The target is a carrier domain-containing protein from Pseudomonadota, possibly a single domain of it: MSSTAQPPIPASGDASEQSPIEKELAVLLVNALNLEVAPEDIVPTDPLYGEGLGLDSIDILEVALEVSRRYGFQLRSDDERNQQIFQSLRTLATHVAEHRVAT

The starting binder is a nanobody (VHH), numbered sequentially along its chain: QVQLVESGGGLVQAGGSLRLSCAASGIISSIASMGWYRQAPGKERELVAGISLRRGSTYYADSVKGRFTISRDNAKNTVYLQMNSLKPEDTAVYYCAAESPRGLFDYYWGQGTQVTVSS

Predicted complex (target, then binder):
Amino acid sequence: MSSTAQPPIPASGDASEQSPIEKELAVLLVNALNLEVAPEDIVPTDPLYGEGLGLDSIDILEVALEVSRRYGFQLRSDDERNQQIFQSLRTLATHVAEHRVAT
Amino acid sequence: QVQLVESGGGLVQAGGSLRLSCAASGIISSIASMGWYRQAPGKERELVAGISLRRGSTYYADSVKGRFTISRDNAKNTVYLQMNSLKPEDTAVYYCAAESPRGLFDYYWGQGTQVTVSS
Repeated sequence: MSSTAQPPIPASGDASEQSPIEKELAVLLVNALNLEVAPEDIVPTDPLYGEGLGLDSIDILEVALEVSRRYGFQLRSDDERNQQIFQSLRTLATHVAEHRVAT
Repeated sequence: QVQLVESGGGLVQAGGSLRLSCAASGIISSIASMGWYRQAPGKERELVAGISLRRGSTYYADSVKGRFTISRDNAKNTVYLQMNSLKPEDTAVYYCAAESPRGLFDYYWGQGTQVTVSS
């Protein structure tokens, strides 16, 4: 180790730290869309579309199909809520966690 | 702005084929995706097929999978919809759509082209 004790971890649930399901979804996004970013570098609260990861509406629909297939629930392709669900990695992960079914 | 010109619609018997074309012109350098919507009398407009111009990702409605193919010619900024094994329920006005850079699902629209499939 090149340094001694680490500085304190930020107190809030860290917006930049991926949860386990966010890590899964980050890999899904990169692979499904052949993104040039490393999955672990996706900031969970950054926008997926526009100036964020640069996803367009067809990209979102493709991801919706892959998420539906992977996690066994339906994301409707014409749902206006897709803009909210796919705003960020975190919003997508929250939606998936709610529909994946608690064990 | 962006202008979209559809062609290729018409009357065809069930089981037949048509190829729709949509040529984009104007300020087109930032169009994110293009695709085809359709609207039958008394029904809501629905997305039939789309293609990301940046990544080449494609989408198809379940009702047309395996029968319709979307493709593009980047050199001409033109998108095609090959429609095979046409059914009477495919009868609709088909609209070309081009996604604006301003946001998701914000489209420029063409005038529409009628496709009629007779039984």

All structures here are predicted, and each reported effect reflects how a model rates the interface rather than any measurement.

The first design, S33→D/S52→N, scores below the starting nanobody, which remains the baseline. No reliable binding pose is predicted. Before the swaps, the binder's S33 in CDR1 lies near the target's D56, while S52 in CDR2 hydrogen-bonds to that aspartate and rests against the target's I58. A new negative charge near D56 could be repelled, and asparagine may be too large at position 52.

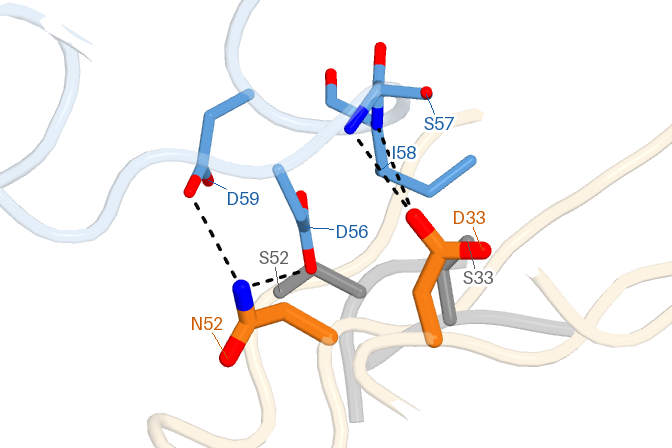
S33→D/S52→N near the target's D56, I58 and D59, with old side chains in gray, new ones in orange and target residues in blue. Only one of the repeated predictions is pictured each time, with dashes for its possible hydrogen bonds; some don't hold up in repeat predictions, and the text doesn't count them.

R55→Y/F105→Y is computed to be favorable and becomes the baseline. In CDR2, R55 forms a salt bridge with the target's D59. Tyrosine gives this up but packs against the target's L35, L55 and D59, keeping a hydrogen bond to the backbone of the target's L53. In CDR3, Y105 loses the backbone hydrogen bond that F105 makes to the target's S57, but stays against that serine and also reaches D79 and Q83. The binder's S52 gains a hydrogen bond to D59. Broader packing plausibly outweighs the lost salt bridge, although neither swap can be credited alone.

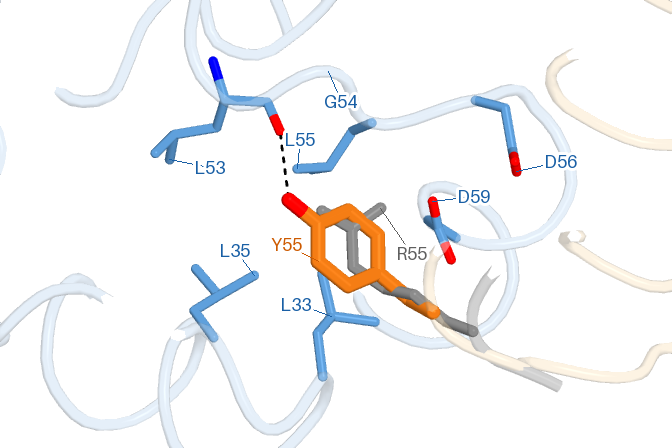
R55→Y beside the target's L35, L53, L55 and D59.

With S57→H/L104→T, the binder scores below the baseline. Histidine in CDR2 reaches the target's L33 but abandons the serine's hydrogen bond to D59 and its packing on I58. In CDR3, L104 lies against the target's Y49, D56, S57, I60 and Q83, whereas the shorter, more polar threonine retains only Y49 and Q83. A new hydrogen bond from Y105 to the target's Y49 apparently does not make up for these losses.

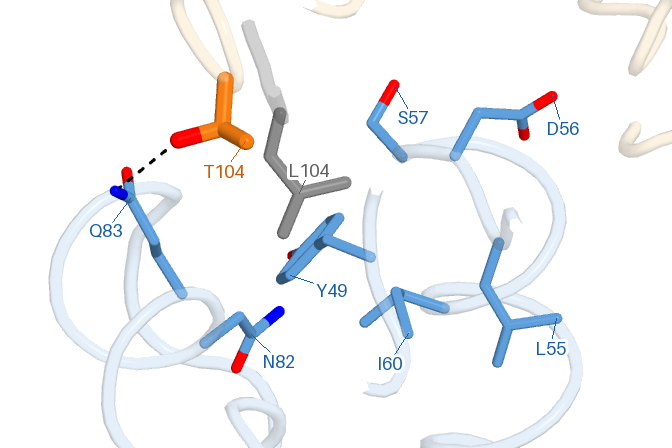
L104→T among the target's Y49, D56, S57, I60 and Q83.

L53→I/S57→K/R102→I/Y105→L is computed to be strongly unfavorable, and the complex has no dependable pose. The binder's L53 and R102 only graze the target, so suspicion falls more on the other two swaps. Lysine replaces a compact hydrogen-bonding partner of the target's D59 with a long chain, and leucine lacks the ring that spans the target's S57, D79 and Q83.

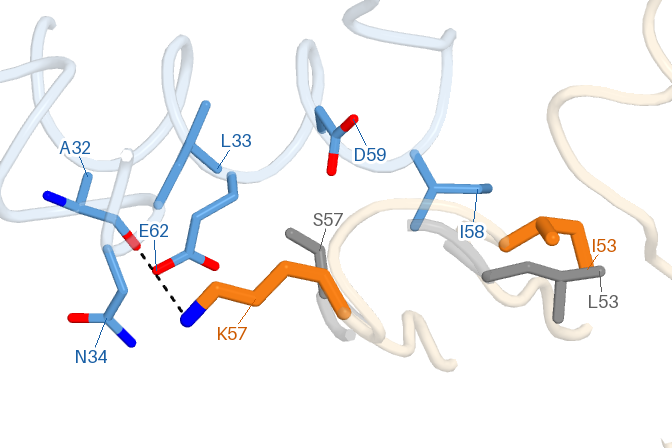
L53→I/S57→K with the target's L33, I58, D59 and E62.

The design carrying A32→G/Y55→E scores far below the baseline, with no trustworthy pose. The binder's A32, in CDR1, has little contact to lose, though glycine may loosen the loop. Glutamate at position 55 would bring a negative charge to the target's leucines and acidic D59, a likely mismatch with both.

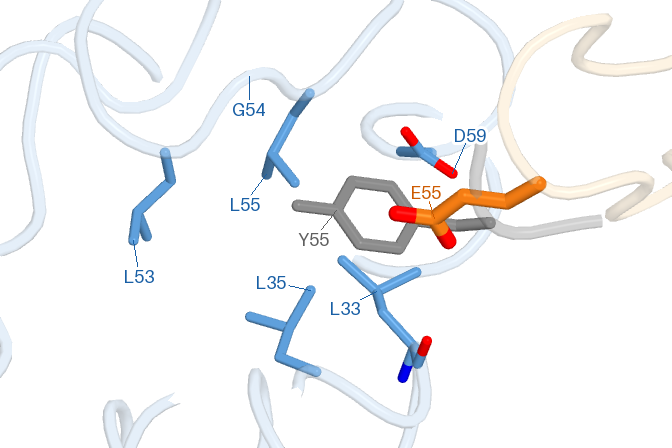
Y55→E beside the target's L35, L53, L55 and D59.

For S33→A/Y55→R/P101→K/Y105→L, the computed effect is strongly unfavorable. A33 still rests on the target's D56, and K101 makes no lasting contact where proline made hardly any. Arginine restores the salt bridge to D59 but loses the tyrosine's leucine contacts, while L105 touches only Q83. The binder's S52 and S57 also lose contacts with D59. The salt bridge seems a poor return for so much lost packing.

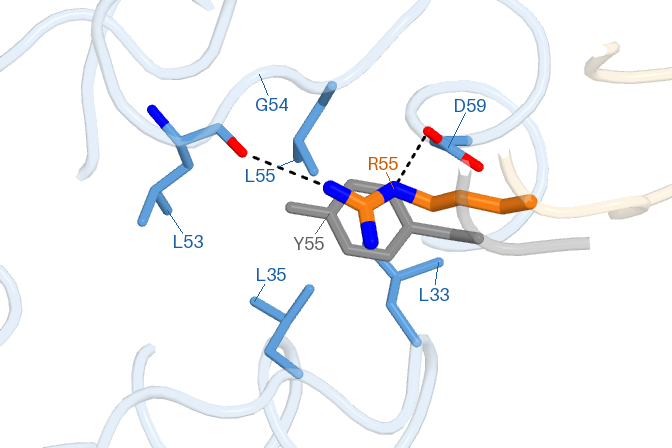
Y55→R with the target's L35, L53, L55 and D59.

S52→P/Y105→W scores far below the baseline and leaves the pose uncertain. Proline removes the hydroxyl that bonds to the target's D56 and D59, and it also constrains the CDR2 backbone. Tryptophan is aromatic but may be too broad for the tyrosine's place beside the target's S57, D79 and Q83.

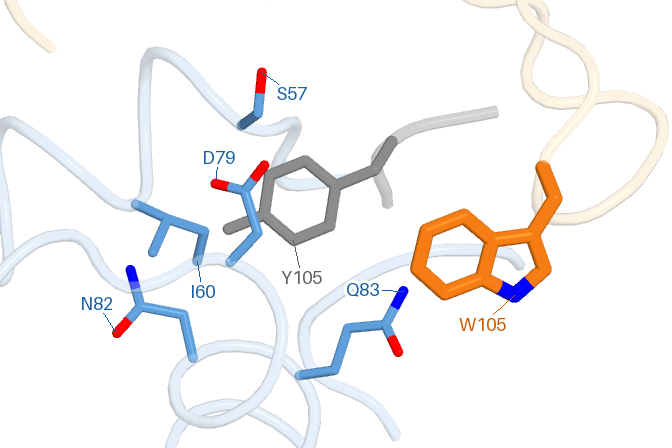
Y105→W overlaid on the earlier design's pose, near the target's S57, D79 and Q83.

The CDR3 pair Y105→E/Y107→H is computed to be highly unfavorable, without a credible pose. Glutamate would replace ring packing with a negative charge next to the target's D79. Y107 hydrogen-bonds to the target's S57, and the shorter histidine may not reach that far.

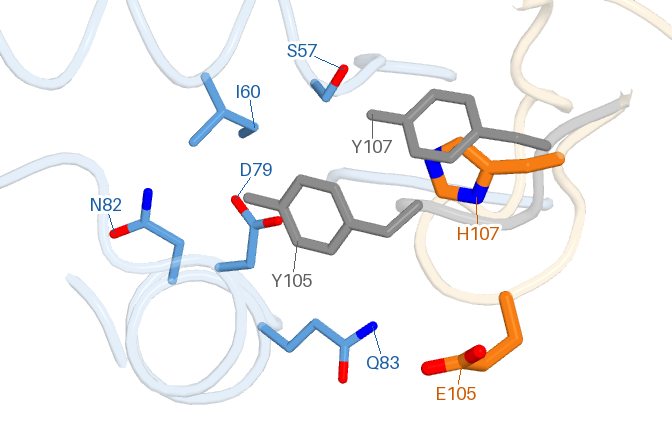
Y105→E/Y107→H placed on the earlier design's pose, with the target's S57, D79 and Q83.

Introducing S33→V/Y59→W yields a design that scores far below the baseline and has no well-defined pose. The binder's S33 sits against the target's D56, and Y59 in CDR2 against L61. Both replacements are bulkier, so crowding at either site is a possible cause.

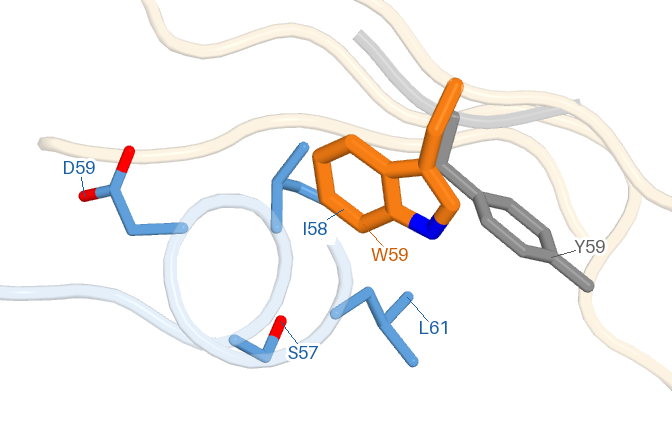
Y59→W superimposed on the earlier design's pose, near the target's I58 and L61.

T58→P/R102→P/Y105→H/Y107→E is computed to be very unfavorable, and no pose can be trusted. The binder's T58 and R102 scarcely meet the target, but prolines there could distort CDR2 and CDR3. The other swaps remove both tyrosines that contact the target's S57, giving several possible causes that cannot be separated.

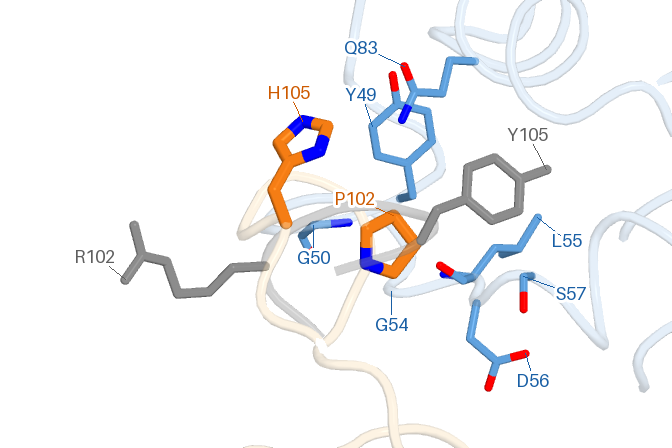
R102→P/Y105→H laid over the earlier design's pose, with the target's G50, S57 and Q83.

The swaps S52→I/R102→F leave the binder scoring far below the baseline, again without a reliable pose. R102 only brushes the target's G50. At position 52, isoleucine would press a branched hydrocarbon between the target's D56 and D59, where the small serine hydrogen-bonds to both, making it the likelier culprit.

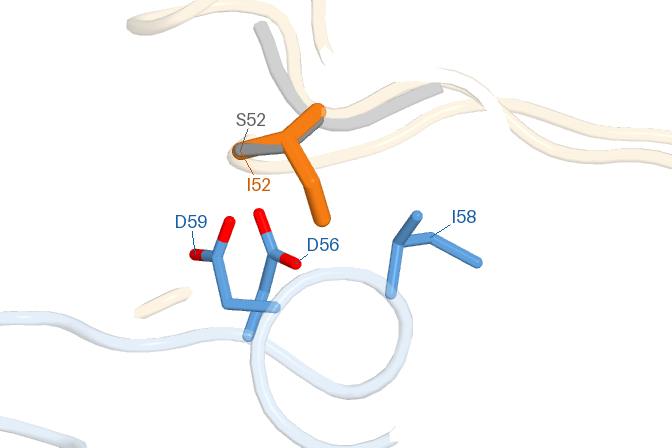
S52→I mapped onto the earlier design's pose, beside the target's D56, I58 and D59.

On its own, E99→L is computed to be strongly unfavorable, and the pose becomes uncertain. This CDR3 glutamate lies close to the target's D56, so removing its charge might be expected to help. However, E99 also hydrogen-bonds to both the side chain and the backbone of the target's S57. Leucine's side chain can do neither, which suggests that these bonds matter more than the repulsion.

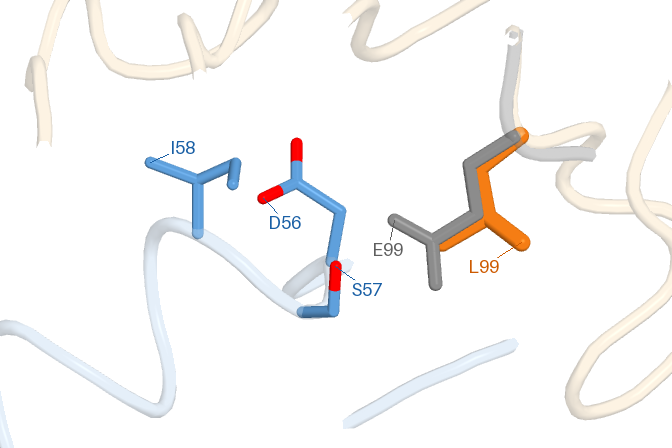
E99→L set on the earlier design's pose, next to the target's D56 and S57.

S52→R/L53→I scores far below the baseline, with no convincing pose. The binder's L53 is only marginally in contact with the target. Arginine might seem a natural partner for the target's D56 and D59, but like asparagine and isoleucine it is larger than serine, hinting that space matters more than charge at position 52.

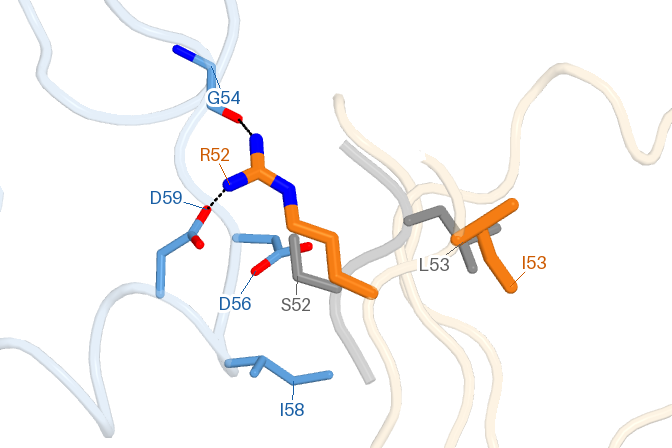
S52→R/L53→I near the target's D56, I58 and D59.

In CDR2, S57→K/Y59→I is computed to be markedly unfavorable and gives no dependable pose. Lysine again displaces the serine that bonds to the target's D59, and may be too long despite its complementary charge. Isoleucine also removes the ring that rests on the target's L61.

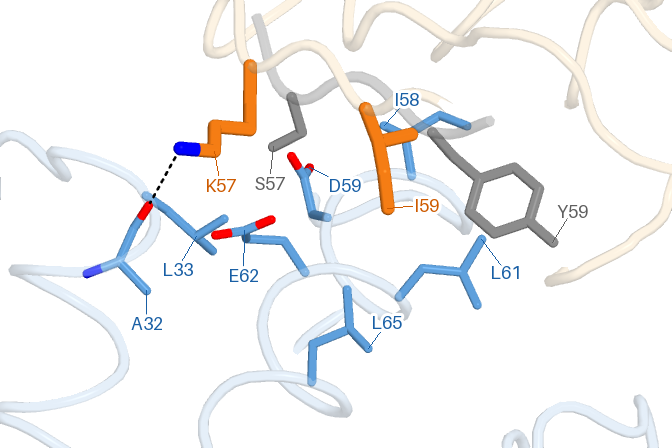
S57→K/Y59→I with the target's I58, D59, L61 and L65.

The single swap T58→I scores above the baseline and is carried forward. Threonine and isoleucine alike make only glancing contact with the target's I58 and E62, so the contacts do not explain the gain.

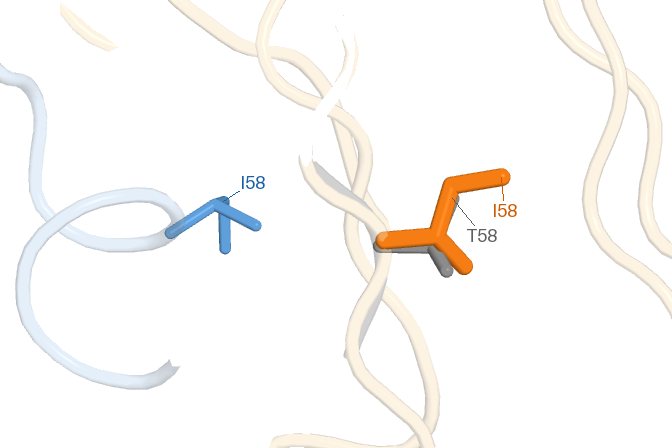
The binder's T58→I beside the target's I58.

S57→T/Y59→H is computed to be favorable, making this design the new baseline. Threonine keeps the serine's hydrogen bond to the target's D59 and its packing on I58 and D59, and with one extra methyl group it also reaches L33 and E62. Histidine stays against the target's L61 and adds a hydrogen bond to E62. The binder's Y55 no longer packs on D59, a loss that the new contacts seem to outweigh.

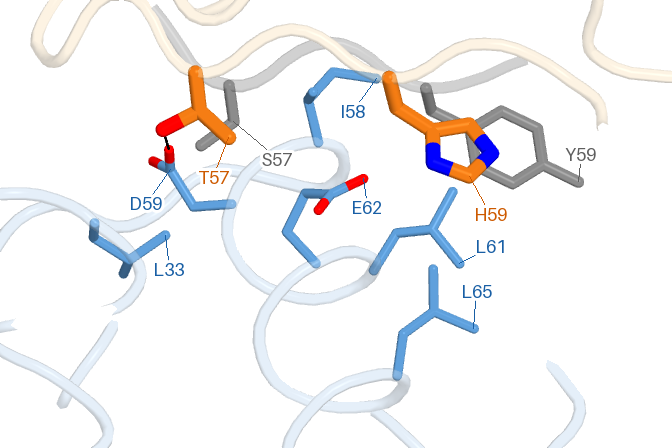
S57→T/Y59→H among the target's L33, I58, D59, L61 and E62.

The reversal H59→Y scores about level with the baseline, which keeps its histidine. Tyrosine gives up the hydrogen bond to the target's E62 but packs on L65 as well as L61, apparently an even trade. Since either ring serves, the preceding gain probably comes from T57.

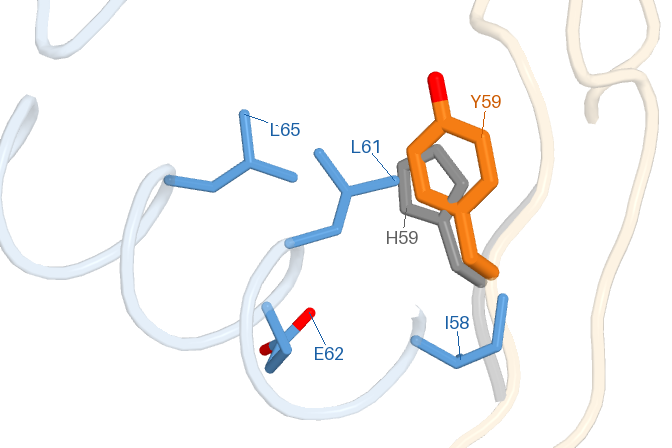
H59→Y with the target's L61, E62 and L65.

I51→L/S52→G/H59→Y/P101→K scores above the baseline and replaces it. L51, like the isoleucine before it, hardly touches the target's I58, and K101 finds no steady partner. Y59 again exchanges E62 for L65, a neutral trade when made alone. G52 gives up the serine's hydrogen bonds to the target's D56 and D59, so those bonds are dispensable in this setting. Glycine may let CDR2 settle more comfortably, but the contacts do not explain the gain, and no single swap can be credited.

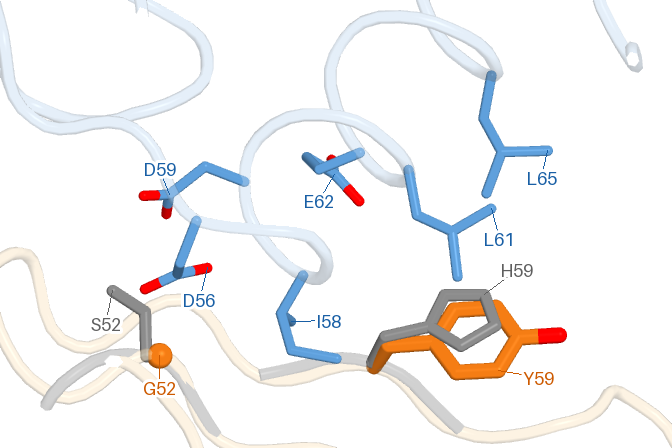
S52→G/H59→Y with the target's D56, D59, L61, E62 and L65.

This design is the best overall, scoring far above the starting nanobody with a confidently predicted interface. It carries I51→L/S52→G/R55→Y/S57→T/T58→I/P101→K/F105→Y, and its sequence is: QVQLVESGGGLVQAGGSLRLSCAASGIISSIASMGWYRQAPGKERELVAGLGLRYGTIYYADSVKGRFTISRDNAKNTVYLQMNSLKPEDTAVYYCAAESKRGLYDYYWGQGTQVTVSS

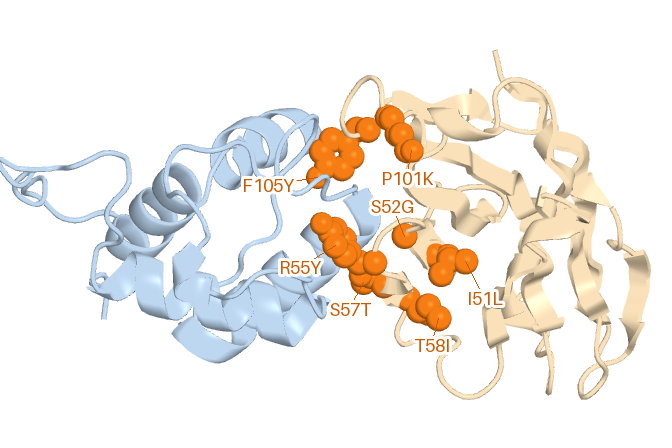
The final complex, with the target in pale blue, the binder in pale orange and side chains that differ from the start as orange spheres.

The predictions favor a binder that surrounds the target's D56–D59 stretch with well-placed hydrogen bonds and covers the neighboring nonpolar surface. In CDR3, they favor E99 and Y107 as hydrogen-bonding partners for the target's S57, leucine at 104 against Y49 and I60, and tyrosine at 105 against D79, N82 and Q83. In CDR2, they favor R54 and Y55 bonding to the backbone of the target's L53, with the tyrosine ring lying on its leucines. Position 57 suits a compact hydroxyl side chain, preferably threonine, facing the target's D59, and position 59 takes tyrosine or histidine against L61. Position 52 appears to need glycine or serine, and isoleucine is preferred to threonine at 58 for reasons that remain unclear.

The predictions argue against replacing E99 with leucine. More tentatively, because these swaps come in combinations, they disfavor larger residues at binder positions 33 and 52, histidine or lysine at 57, threonine at 104, and leucine, tryptophan, histidine or glutamate at 105. New acidic residues near the target's aspartates appear only in lower-scoring designs, yet so do long basic ones newly placed at 52 or 57. Although the target's surface is acidic, the predictions favor close fit and packing over simply adding opposite charge.